# Tuning a nanobody against a DUF4275 family protein

The target was a DUF4275 family protein from an unclassified Exiguobacterium, possibly a single domain of it: MEQLIRQLTFKRVGVTLVESGGRLLRERWRNTFLDEGRQVRPFLWEQLLESDVKGTKADDAFNRAKTWKCYLFFESSTDIAILDFSQSKLVKRSDFVVWESEYADLYIVDEHMTWTYVVPHEQEYGPYFIKRIKGEPK

The starting binder was a 113-residue nanobody (VHH): QVQLQESGGGLVQPGGSLRLSCAASGTTISNNVLGWYRQAPGKERELVASILLGDLLNYAESVEGRFTISRDNVKNTLYLQMNSLKPEDTAMYYCRDFTNNSWGQGTQVTVSS

Backbone model:
């Protein structure tokens, strides 16, 4: 996590580490953003709802949507962080690329689960940006 | 200007119970990510329990089943109910509002036979 925090801090992203809860946040995220027909795929980013917003378009959409209270979680680690983009520079995929395998697949979601930005460890895929119309209450 | 004030610590025998309170001002905690940390002498501070978004509750393995985190939105107060206390639970306990990155000053819990 230290490498990722350094990269984000260089972009003036506020980072508050919460040492656990990633499994619980992941379950809430799954109920919002996954395509049930793809549940057999091994990684969460392979199970995403179909979206035309990927690559640099996803970076652009994320830069327009990013804000004060976002949550960061990972495929493998149970760590989470709270992110503050309110004073941040523009970001792109390379700002989230790390070599620590437990943090290499990462997921950012806003406080209200209205959008997500997803960075797979495999450079050939993503990033993805998915926006959802508000659904049922929490 | 967010302020957090812990109370409810003290001396208790093994097997006993305590309830810690964390009164908040300068924020409304009803939608915040909140938690309790503890720090024993000579050890690093550790997360004990947290309330995540959607009111998801998370506990350290060492306290699961014995401790309960909760909040009262009317009183703007976070709680930690600690049951079946053990000597290894002896520590300074801190509340934290992760949303505002604010800490309380701590309350001492001592479990001694």
């Amino acid at each position: 996590m230290e490498q990722l925090i350094r990269q984000l801090t260089f972009k003036r992203v506020g980072v508050t580490l919460v040492e656990s809860g990633g499994r619980l946040l992941r379950e809430r995220w799954r109920n919002t953003f996954l395509d049930e027909g793809r549940q057999v795929r091994p990684f969460l980013w392979e199970q995403l709802l179909e979206s035309d917003v990927k690559g640099t378009k996803a970076d652009d959409a994320f830069n327009r949507a990013k804000t004060w209270k976002c949550y960061l979680f990972f495929e493998s680690s149970t760590d989470i962080a709270i992110l503050d983009f309110s004073q941040s520079k523009l970001v792109k995929r390379s700002d989230f690329v790390v070599w620590e395998s437990e943090y290499a697949d990462l997921y950012i979601v806003d406080e209200h689960m209205t959008w997500t930005y997803v960075v797979p460890h495999e450079q050939e895929y993503g990033p993805y940006f998915i926006k959802r119309i508000k659904g049922e209450p929490k | 200007q967010v302020q957090l004030q812990e109370s409810g610590g003290g001396l208790v025998q093994p097997g006993g119970s305590l309830r810690l309170s964390c009164a908040a001002s300068g924020t409304t905690i009803s939608n915040n990510v909140l938690g309790w940390y503890r720090q024993a002498p000579g050890k690093e501070r550790e997360l004990v329990a947290s309330i995540l978004l959607g009111d998801l509750l998370n506990y350290a393995e060492s306290v699961e089943g014995r401790f309960t985190i909760s909040r009262d939105n009317v009183k703007n107060t976070l709680y930690l109910q600690m049951n079946s206390l053990k000597p290894e639970d002896t520590a300074m306990y801190y509340c934290r509002d992760f949303t505002n990155n604010s800490w309380g000053q701590g309350t001492q819990v001592t479990v001694s036979s």

The site combined strands carrying target Val18, Tyr71, Ile80 and Ile82 with a loop, Glu19 to Gly22, that led into a helix bearing Leu24. The binder met it largely through CDR2 and nonpolar side chains, while its framework Tyr37 hydrogen-bonded to target Glu19.

All structures and binding effects here were predicted by computer, not measured in a laboratory. Residues are numbered sequentially along each chain rather than by an antibody scheme. Each round mutated the working design, the best binder so far, and was judged against it.

## Round 1: Leu56→Ile + Phe98→Val

After Leu56→Ile + Phe98→Val, the binder was predicted to bind more loosely. Leu56 in CDR2 had rested against target Leu24, and Phe98 in CDR3 against target Val18. Both replacements branch close to the backbone and may have lacked the reach, but the variant could not be placed reliably.

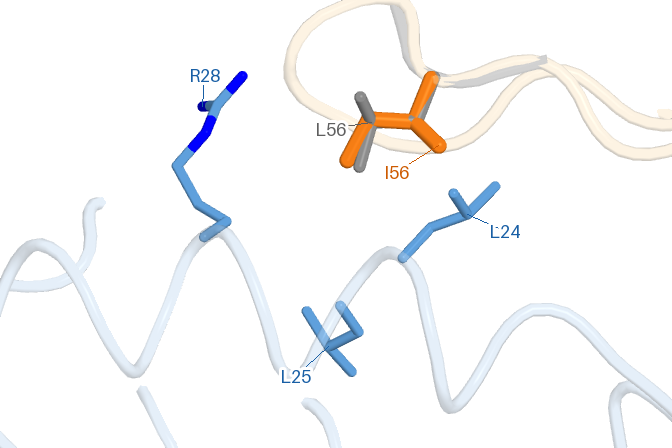
Leu56→Ile overlaid on the earlier pose, with the old side chain gray, the new one orange, and target Leu24, Leu25 and Arg28 blue. In every panel, a dashed line is a polar contact in that particular model; a bond that most other predictions lack is treated as absent in the text.

## Round 2: Val33→Asn + Arg96→Ser

Val33→Asn + Arg96→Ser was predicted to reduce affinity. Val33 in CDR1 had lain against target Ile82, while Arg96 in CDR3 only grazed target Leu17. A polar amide is a poor partner for isoleucine, although with no dependable pose, either mutation could have been responsible.

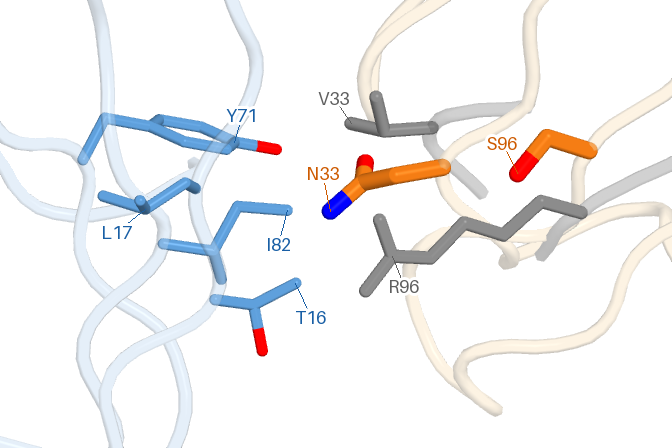
Val33→Asn + Arg96→Ser with target Thr16, Leu17, Tyr71 and Ile82.

## Round 3: Leu56→Pro

Predicted binding by the Leu56→Pro variant trailed that of the working design, and its placement was uncertain. Proline probably could not replace leucine against target Leu24, and its ring may also have strained CDR2.

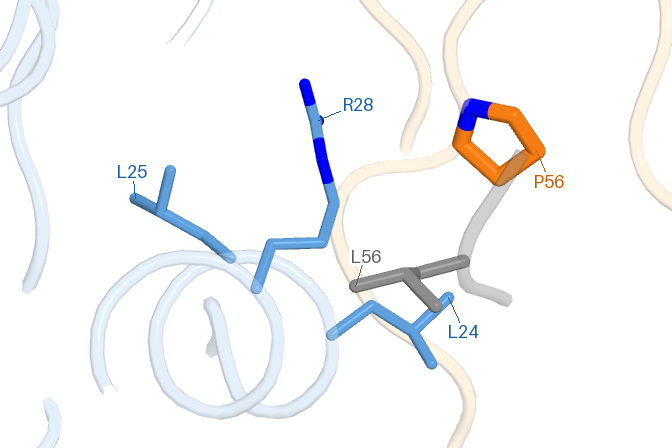
Leu56→Pro beside target Leu24, Leu25 and Arg28.

## Round 4: Gly54→Trp + Asn101→Asp

After Gly54→Trp + Asn101→Asp, the binder was predicted to bind tighter, and this became the working design. Gly54 in CDR2 had made no lasting contact. Tryptophan spread across target Arg28, Glu111 and Met113 and hydrogen-bonded to the Glu111 backbone, while binder Asn58 gained contact with target Leu24. Position 101 in CDR3 had no stable partner before or after. The added surface was the visible explanation, but the mutations were not separated.

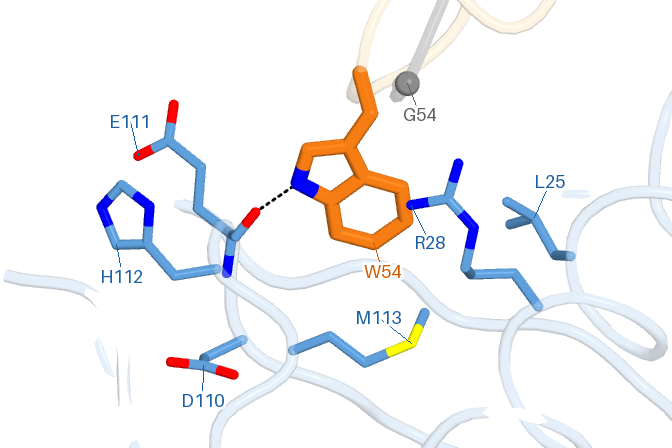
Gly54→Trp among target residues including Arg28, Glu111 and Met113.

## Round 5: Leu53→Tyr

Leu53→Tyr sharply reduced predicted affinity. This CDR2 leucine had nestled among target Leu25, Tyr71 and Glu111. No trustworthy pose emerged, perhaps because a long, rigid ring could not fit a space that suited leucine.

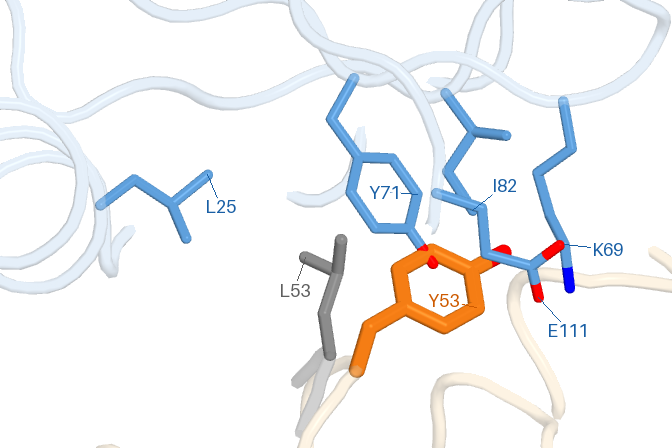
Leu53→Tyr overlaid on the earlier pose, with target Leu25, Lys69, Tyr71, Ile82 and Glu111.

## Round 6: Arg96→Ile

Modelled binding by Arg96→Ile fell short of the working design. Arginine had brushed target Thr16 and Leu17, whereas isoleucine held no consistent contact, and binder Trp54 lost its hydrogen bond to the target Glu111 backbone. Such light contacts hardly explained the loss, though arginine's positive charge may have mattered near target Glu19.

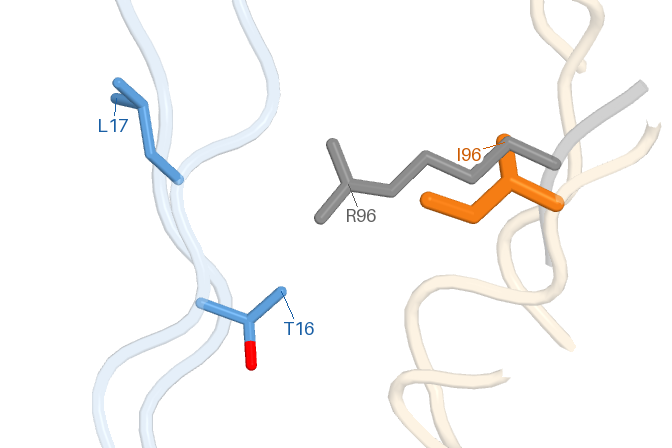
Arg96→Ile near target Thr16 and Leu17.

## Round 7: Asn58→Leu + Thr99→Lys

After Asn58→Leu + Thr99→Lys, the binder was expected to bind much more loosely, and its position was unresolved. Asn58 in CDR2 had hydrogen-bonded to target Ser20 and touched Leu24, and leucine cannot make that bond. Thr99 in CDR3 had skimmed target Lys69 and Ile82, so a lysine there may also have met charge repulsion.

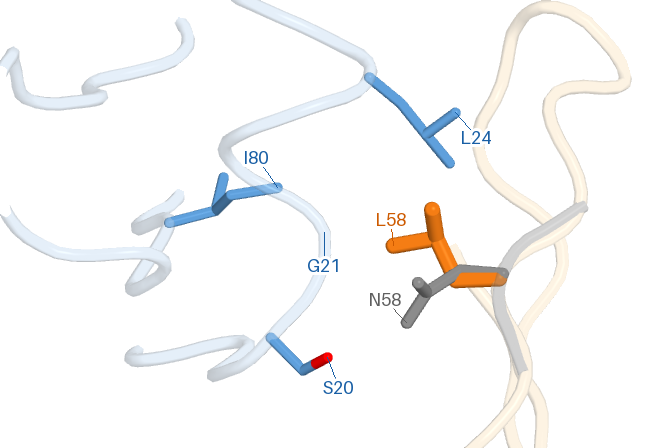
Asn58→Leu overlaid on the earlier pose, with target Ser20, Gly21, Leu24 and Ile80.

## Round 8: Asn58→Asp

Asn58→Asp was predicted to enhance affinity and was carried forward. In place of asparagine's bond to target Ser20, aspartate settled against target Gly22, Arg23 and Leu24 and hydrogen-bonded to the backbone of Arg23, Leu24 and Leu25. The first turn of a helix exposes NH groups and carries a partial positive charge, so the carboxylate probably served as a helix cap.

The pose shifted as well. Binder Leu52 reached target Tyr71, and binder Leu53 reached target Lys69. Binder Tyr37 moved its bond from the side chain of target Glu19 to the backbone, and binder Trp54 left target Arg28.

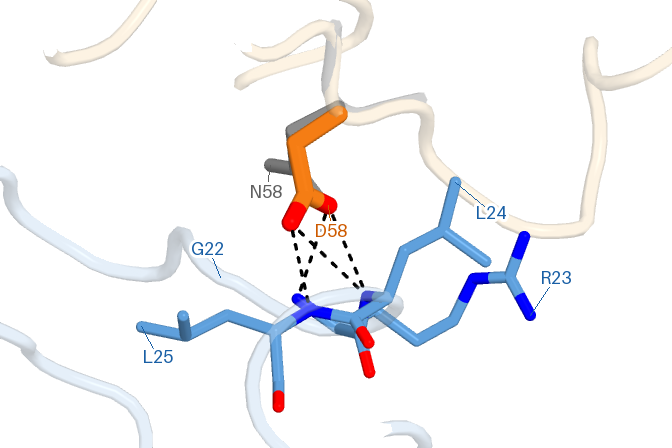
Asn58→Asp with target Gly22, Arg23, Leu24 and Leu25, the old binder overlaid on the new pose.

## Round 9: Trp54→Gly

Predicted binding by Trp54→Gly surpassed that of the working design, so glycine was restored and Asp58 and Asp101 stayed. By now tryptophan touched only target Glu111. Glycine hydrogen-bonded to that residue through its own backbone, and binder Leu53 gained contact with it too. The bulk that had found partners in the earlier pose may have become an obstacle in the shifted one.

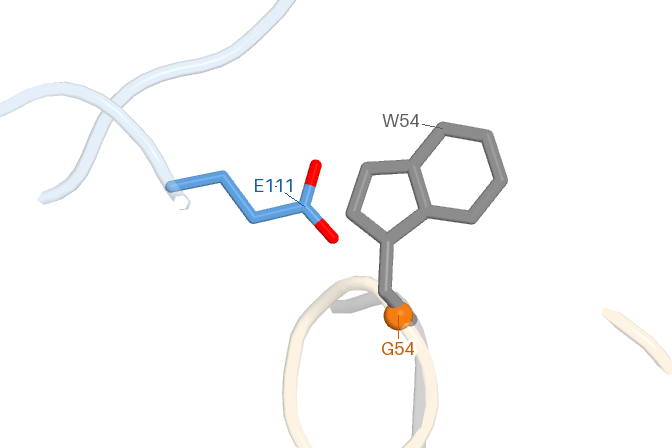
Trp54→Gly beside target Glu111.

## Round 10: Leu53→Pro

After Leu53→Pro, the binder was predicted to bind far more weakly and had no credible placement. Leucine had contacted target Lys69, Tyr71, Ile82 and Glu111, with a backbone hydrogen bond to Tyr71. Proline has less reach and no backbone NH. Together with the tyrosine result, this suggested a space closely matched to leucine.

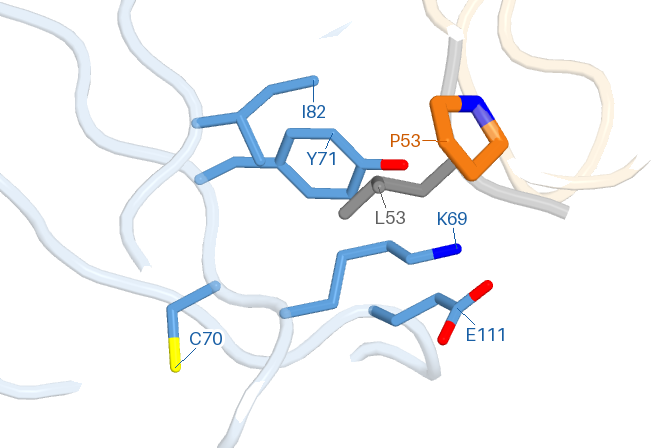
Leu53→Pro among target Lys69, Cys70, Tyr71, Ile82 and Glu111.

## Round 11: Asp58→Ser

Asp58→Ser greatly reduced predicted affinity. Serine bonded to target Ser20 instead of the helix backbone, and the pose shifted, separating binder Leu52 from target Tyr71 and binder Leu53 from target Lys69. New contacts elsewhere, including binder Val33 with target Tyr71, did not compensate. A short, neutral hydroxyl apparently could not stand in for the carboxylate.

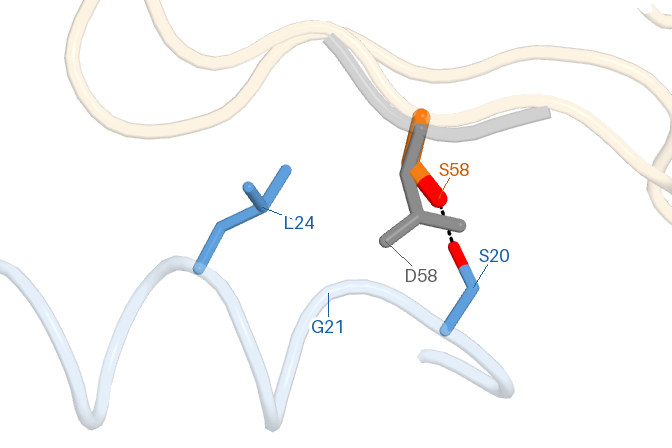
Asp58→Ser with target Ser20, Gly21 and Leu24, the old binder overlaid on the new pose.

## Round 12: Val33→Leu + Leu56→Phe

Computed binding by Val33→Leu + Leu56→Phe exceeded that of the working design, and both mutations were kept. Leu33 retained target Ile82 and extended to Thr16. Leu56 had by then touched only target Arg28, whereas phenylalanine also covered Leu24 and Leu25. Binder Leu53 gained target Cys70, and the side chain of target Glu19 gained a hydrogen bond from binder Tyr37 and a salt bridge from binder Arg96. Both larger side chains plausibly buried more nonpolar surface, but their separate contributions were unknown.

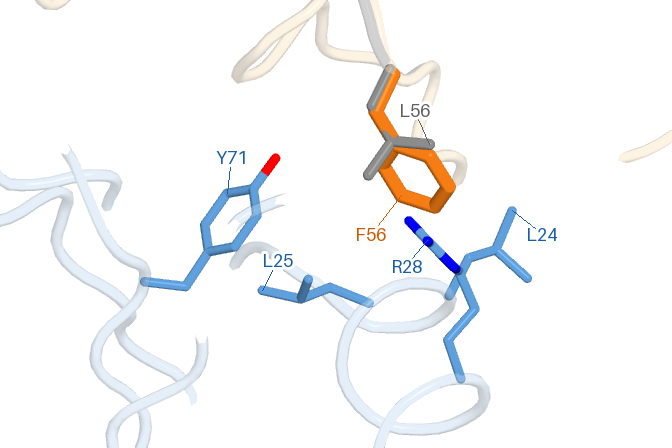
Leu56→Phe with target Leu24, Leu25, Arg28 and Tyr71.

## Round 13: Leu33→Pro + Phe98→Met

After Leu33→Pro + Phe98→Met, the binder was expected to hold less tightly. Proline kept target Ile82 but lost Thr16, while methionine still met target Val18. Binder Tyr37 lost its bonds to target Glu19, as did binder Gly54 to target Glu111. New links from binder Arg45 to target Glu19 and binder Arg96 to the target Leu17 backbone apparently did not offset this.

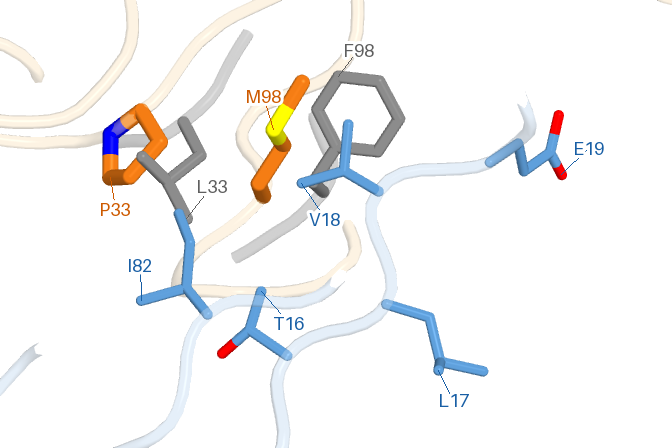
Leu33→Pro + Phe98→Met with target Thr16, Leu17, Val18, Glu19 and Ile82.

## Round 14: Tyr59→Phe

Tyr59→Phe was predicted to be roughly neutral for affinity, and tyrosine was retained. Both versions of this CDR2 residue hydrogen-bonded to target Arg23 through the binder's backbone, which probably explained why the hydroxyl was dispensable.

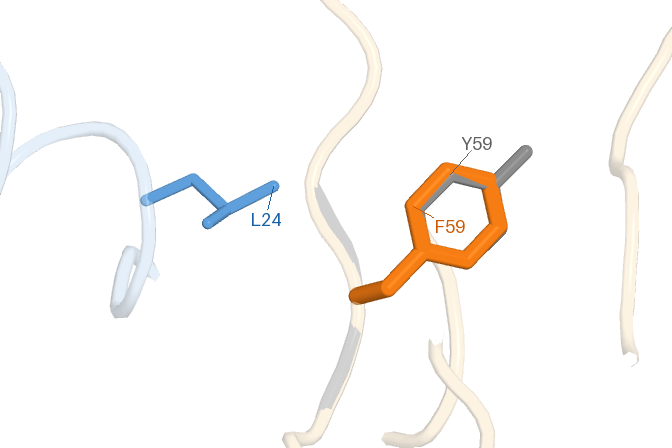
Tyr59→Phe near target Leu24.

## Round 15: Leu52→Trp + Phe56→Val

Predicted binding by Leu52→Trp + Phe56→Val lagged far behind the working design, and the complex could not be modelled convincingly. Tryptophan may have crowded target Tyr71, which Leu52 in CDR2 had touched. Valine was probably too small to cover target Leu24, Leu25 and Arg28 as phenylalanine had. Either could have caused the loss.

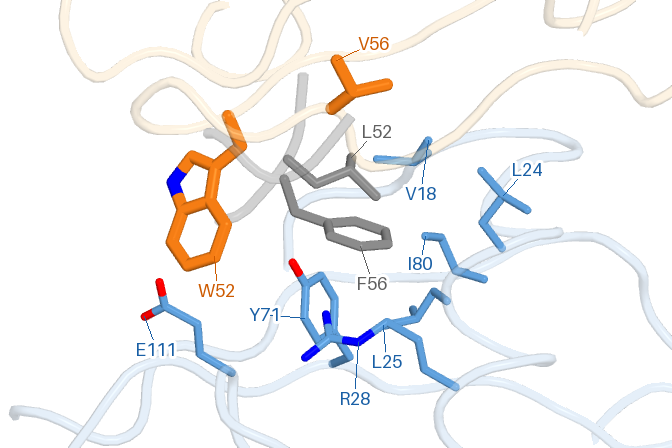
Leu52→Trp + Phe56→Val overlaid on the earlier pose, with target residues including Leu24, Leu25, Arg28 and Tyr71.

## Round 16: Phe98→Ala

After Phe98→Ala, the binder was predicted to bind much less tightly. The contact with target Val18 vanished, and in a shifted pose alanine lay against target Leu24. Binder Tyr37 lost its bonds to target Glu19, and binder Leu53 left target Cys70. The ring had probably helped fix the orientation of the whole binder.

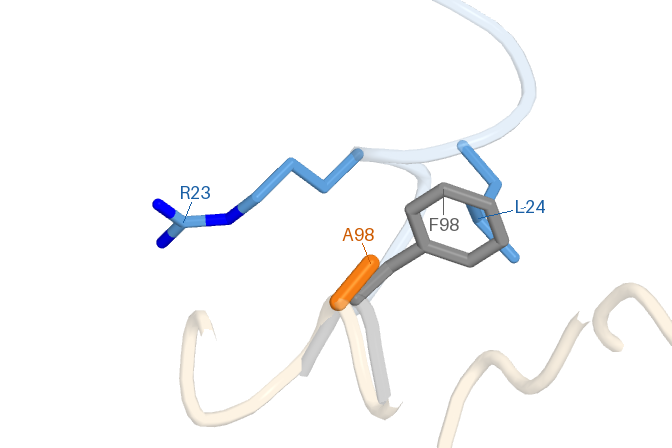
Phe98→Ala with target Arg23 and Leu24, the old binder overlaid on the new pose.

## Round 17: Asp58→Asn + Tyr59→Leu

Asp58→Asn + Tyr59→Leu was predicted to lower affinity substantially. Asparagine bonded to the backbone of target Gly21 instead of the helix, while Leu59 preserved the backbone bond to target Arg23. Binder Gly54 lost its bond to target Glu111, and framework Glu64 left target Leu24. Round 8 pointed to the missing carboxylate as the likely cause, although Leu59 may have contributed.

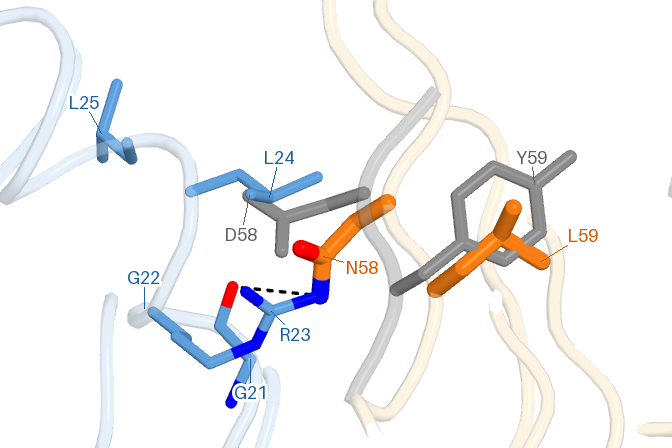
Asp58→Asn + Tyr59→Leu beside target Gly21 through Leu25.

## Round 18: Asp58→Tyr

Modelled binding by Asp58→Tyr fell far below that of the working design. Tyrosine lay against target Ser20 and Gly21 without aspartate's bonds to the helix. The pose shifted, costing binder Leu33 its contact with target Thr16 and binder Gly54 its bond to target Glu111. A bulky, neutral ring seemed unable to cap the helix.

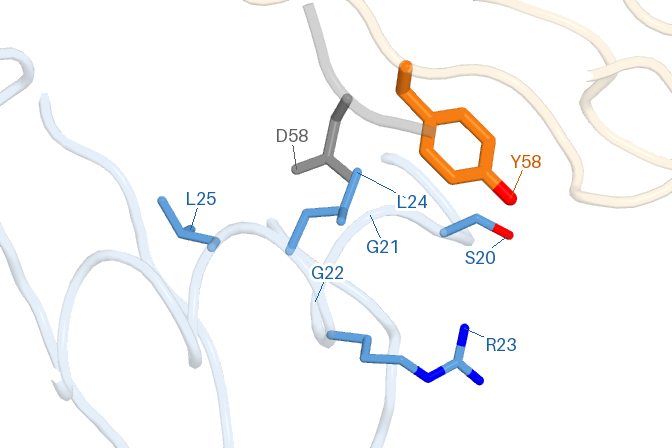
Asp58→Tyr with target Ser20 through Leu25, the old binder overlaid on the new pose.

## The final design

The best design overall came from round 12: QVQLQESGGGLVQPGGSLRLSCAASGTTISNNLLGWYRQAPGKERELVASILLGDFLDYAESVEGRFTISRDNVKNTLYLQMNSLKPEDTAMYYCRDFTNDSWGQGTQVTVSS

It differed from the start by Val33→Leu + Leu56→Phe + Asn58→Asp + Asn101→Asp. It was predicted to bind far better, and its interface was modelled with confidence. Asp101 was never tested alone, so its value remained unknown.

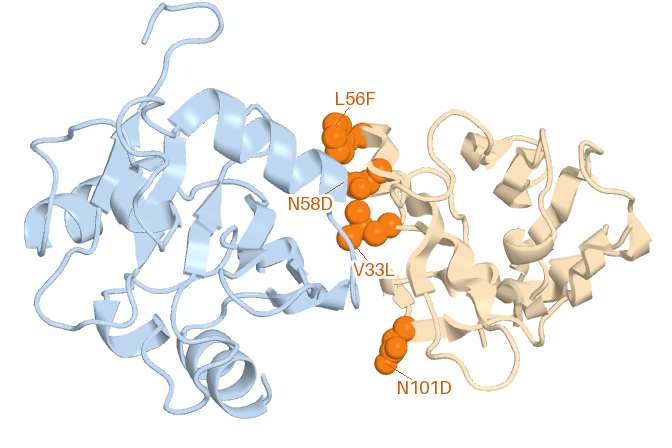
The whole final complex, with the target pale blue, the binder pale orange, and side chains that differ from the start as orange spheres.

## What this target wants from a binder

The predictions most clearly favored aspartate at binder position 58, facing the backbone of target Arg23, Leu24 and Leu25. Every neutral residue tried there fared worse, whether polar or nonpolar.

Around that anchor, they favored well-fitted nonpolar side chains on the binder: Leu53 against target Tyr71 and its neighbors, and Phe98 on target Val18. Support for Leu33 on target Thr16 and Ile82, Phe56 across the target helix, and Leu52 beside target Tyr71 came mostly from paired mutations and was less certain.

The favored polar contacts were binder Tyr37 and Arg96 with target Glu19, and the backbone of binder Gly54 with target Glu111. Framework Glu64 also formed a salt bridge with target Arg23, though it was never varied. Position 59 accepted tyrosine or phenylalanine.

The predictions argued against proline at binder positions 53 and 56, tyrosine at 53, shrinking Phe98 and replacing Arg96. Once Asp58 had set the pose, they also favored keeping position 54 free of bulk.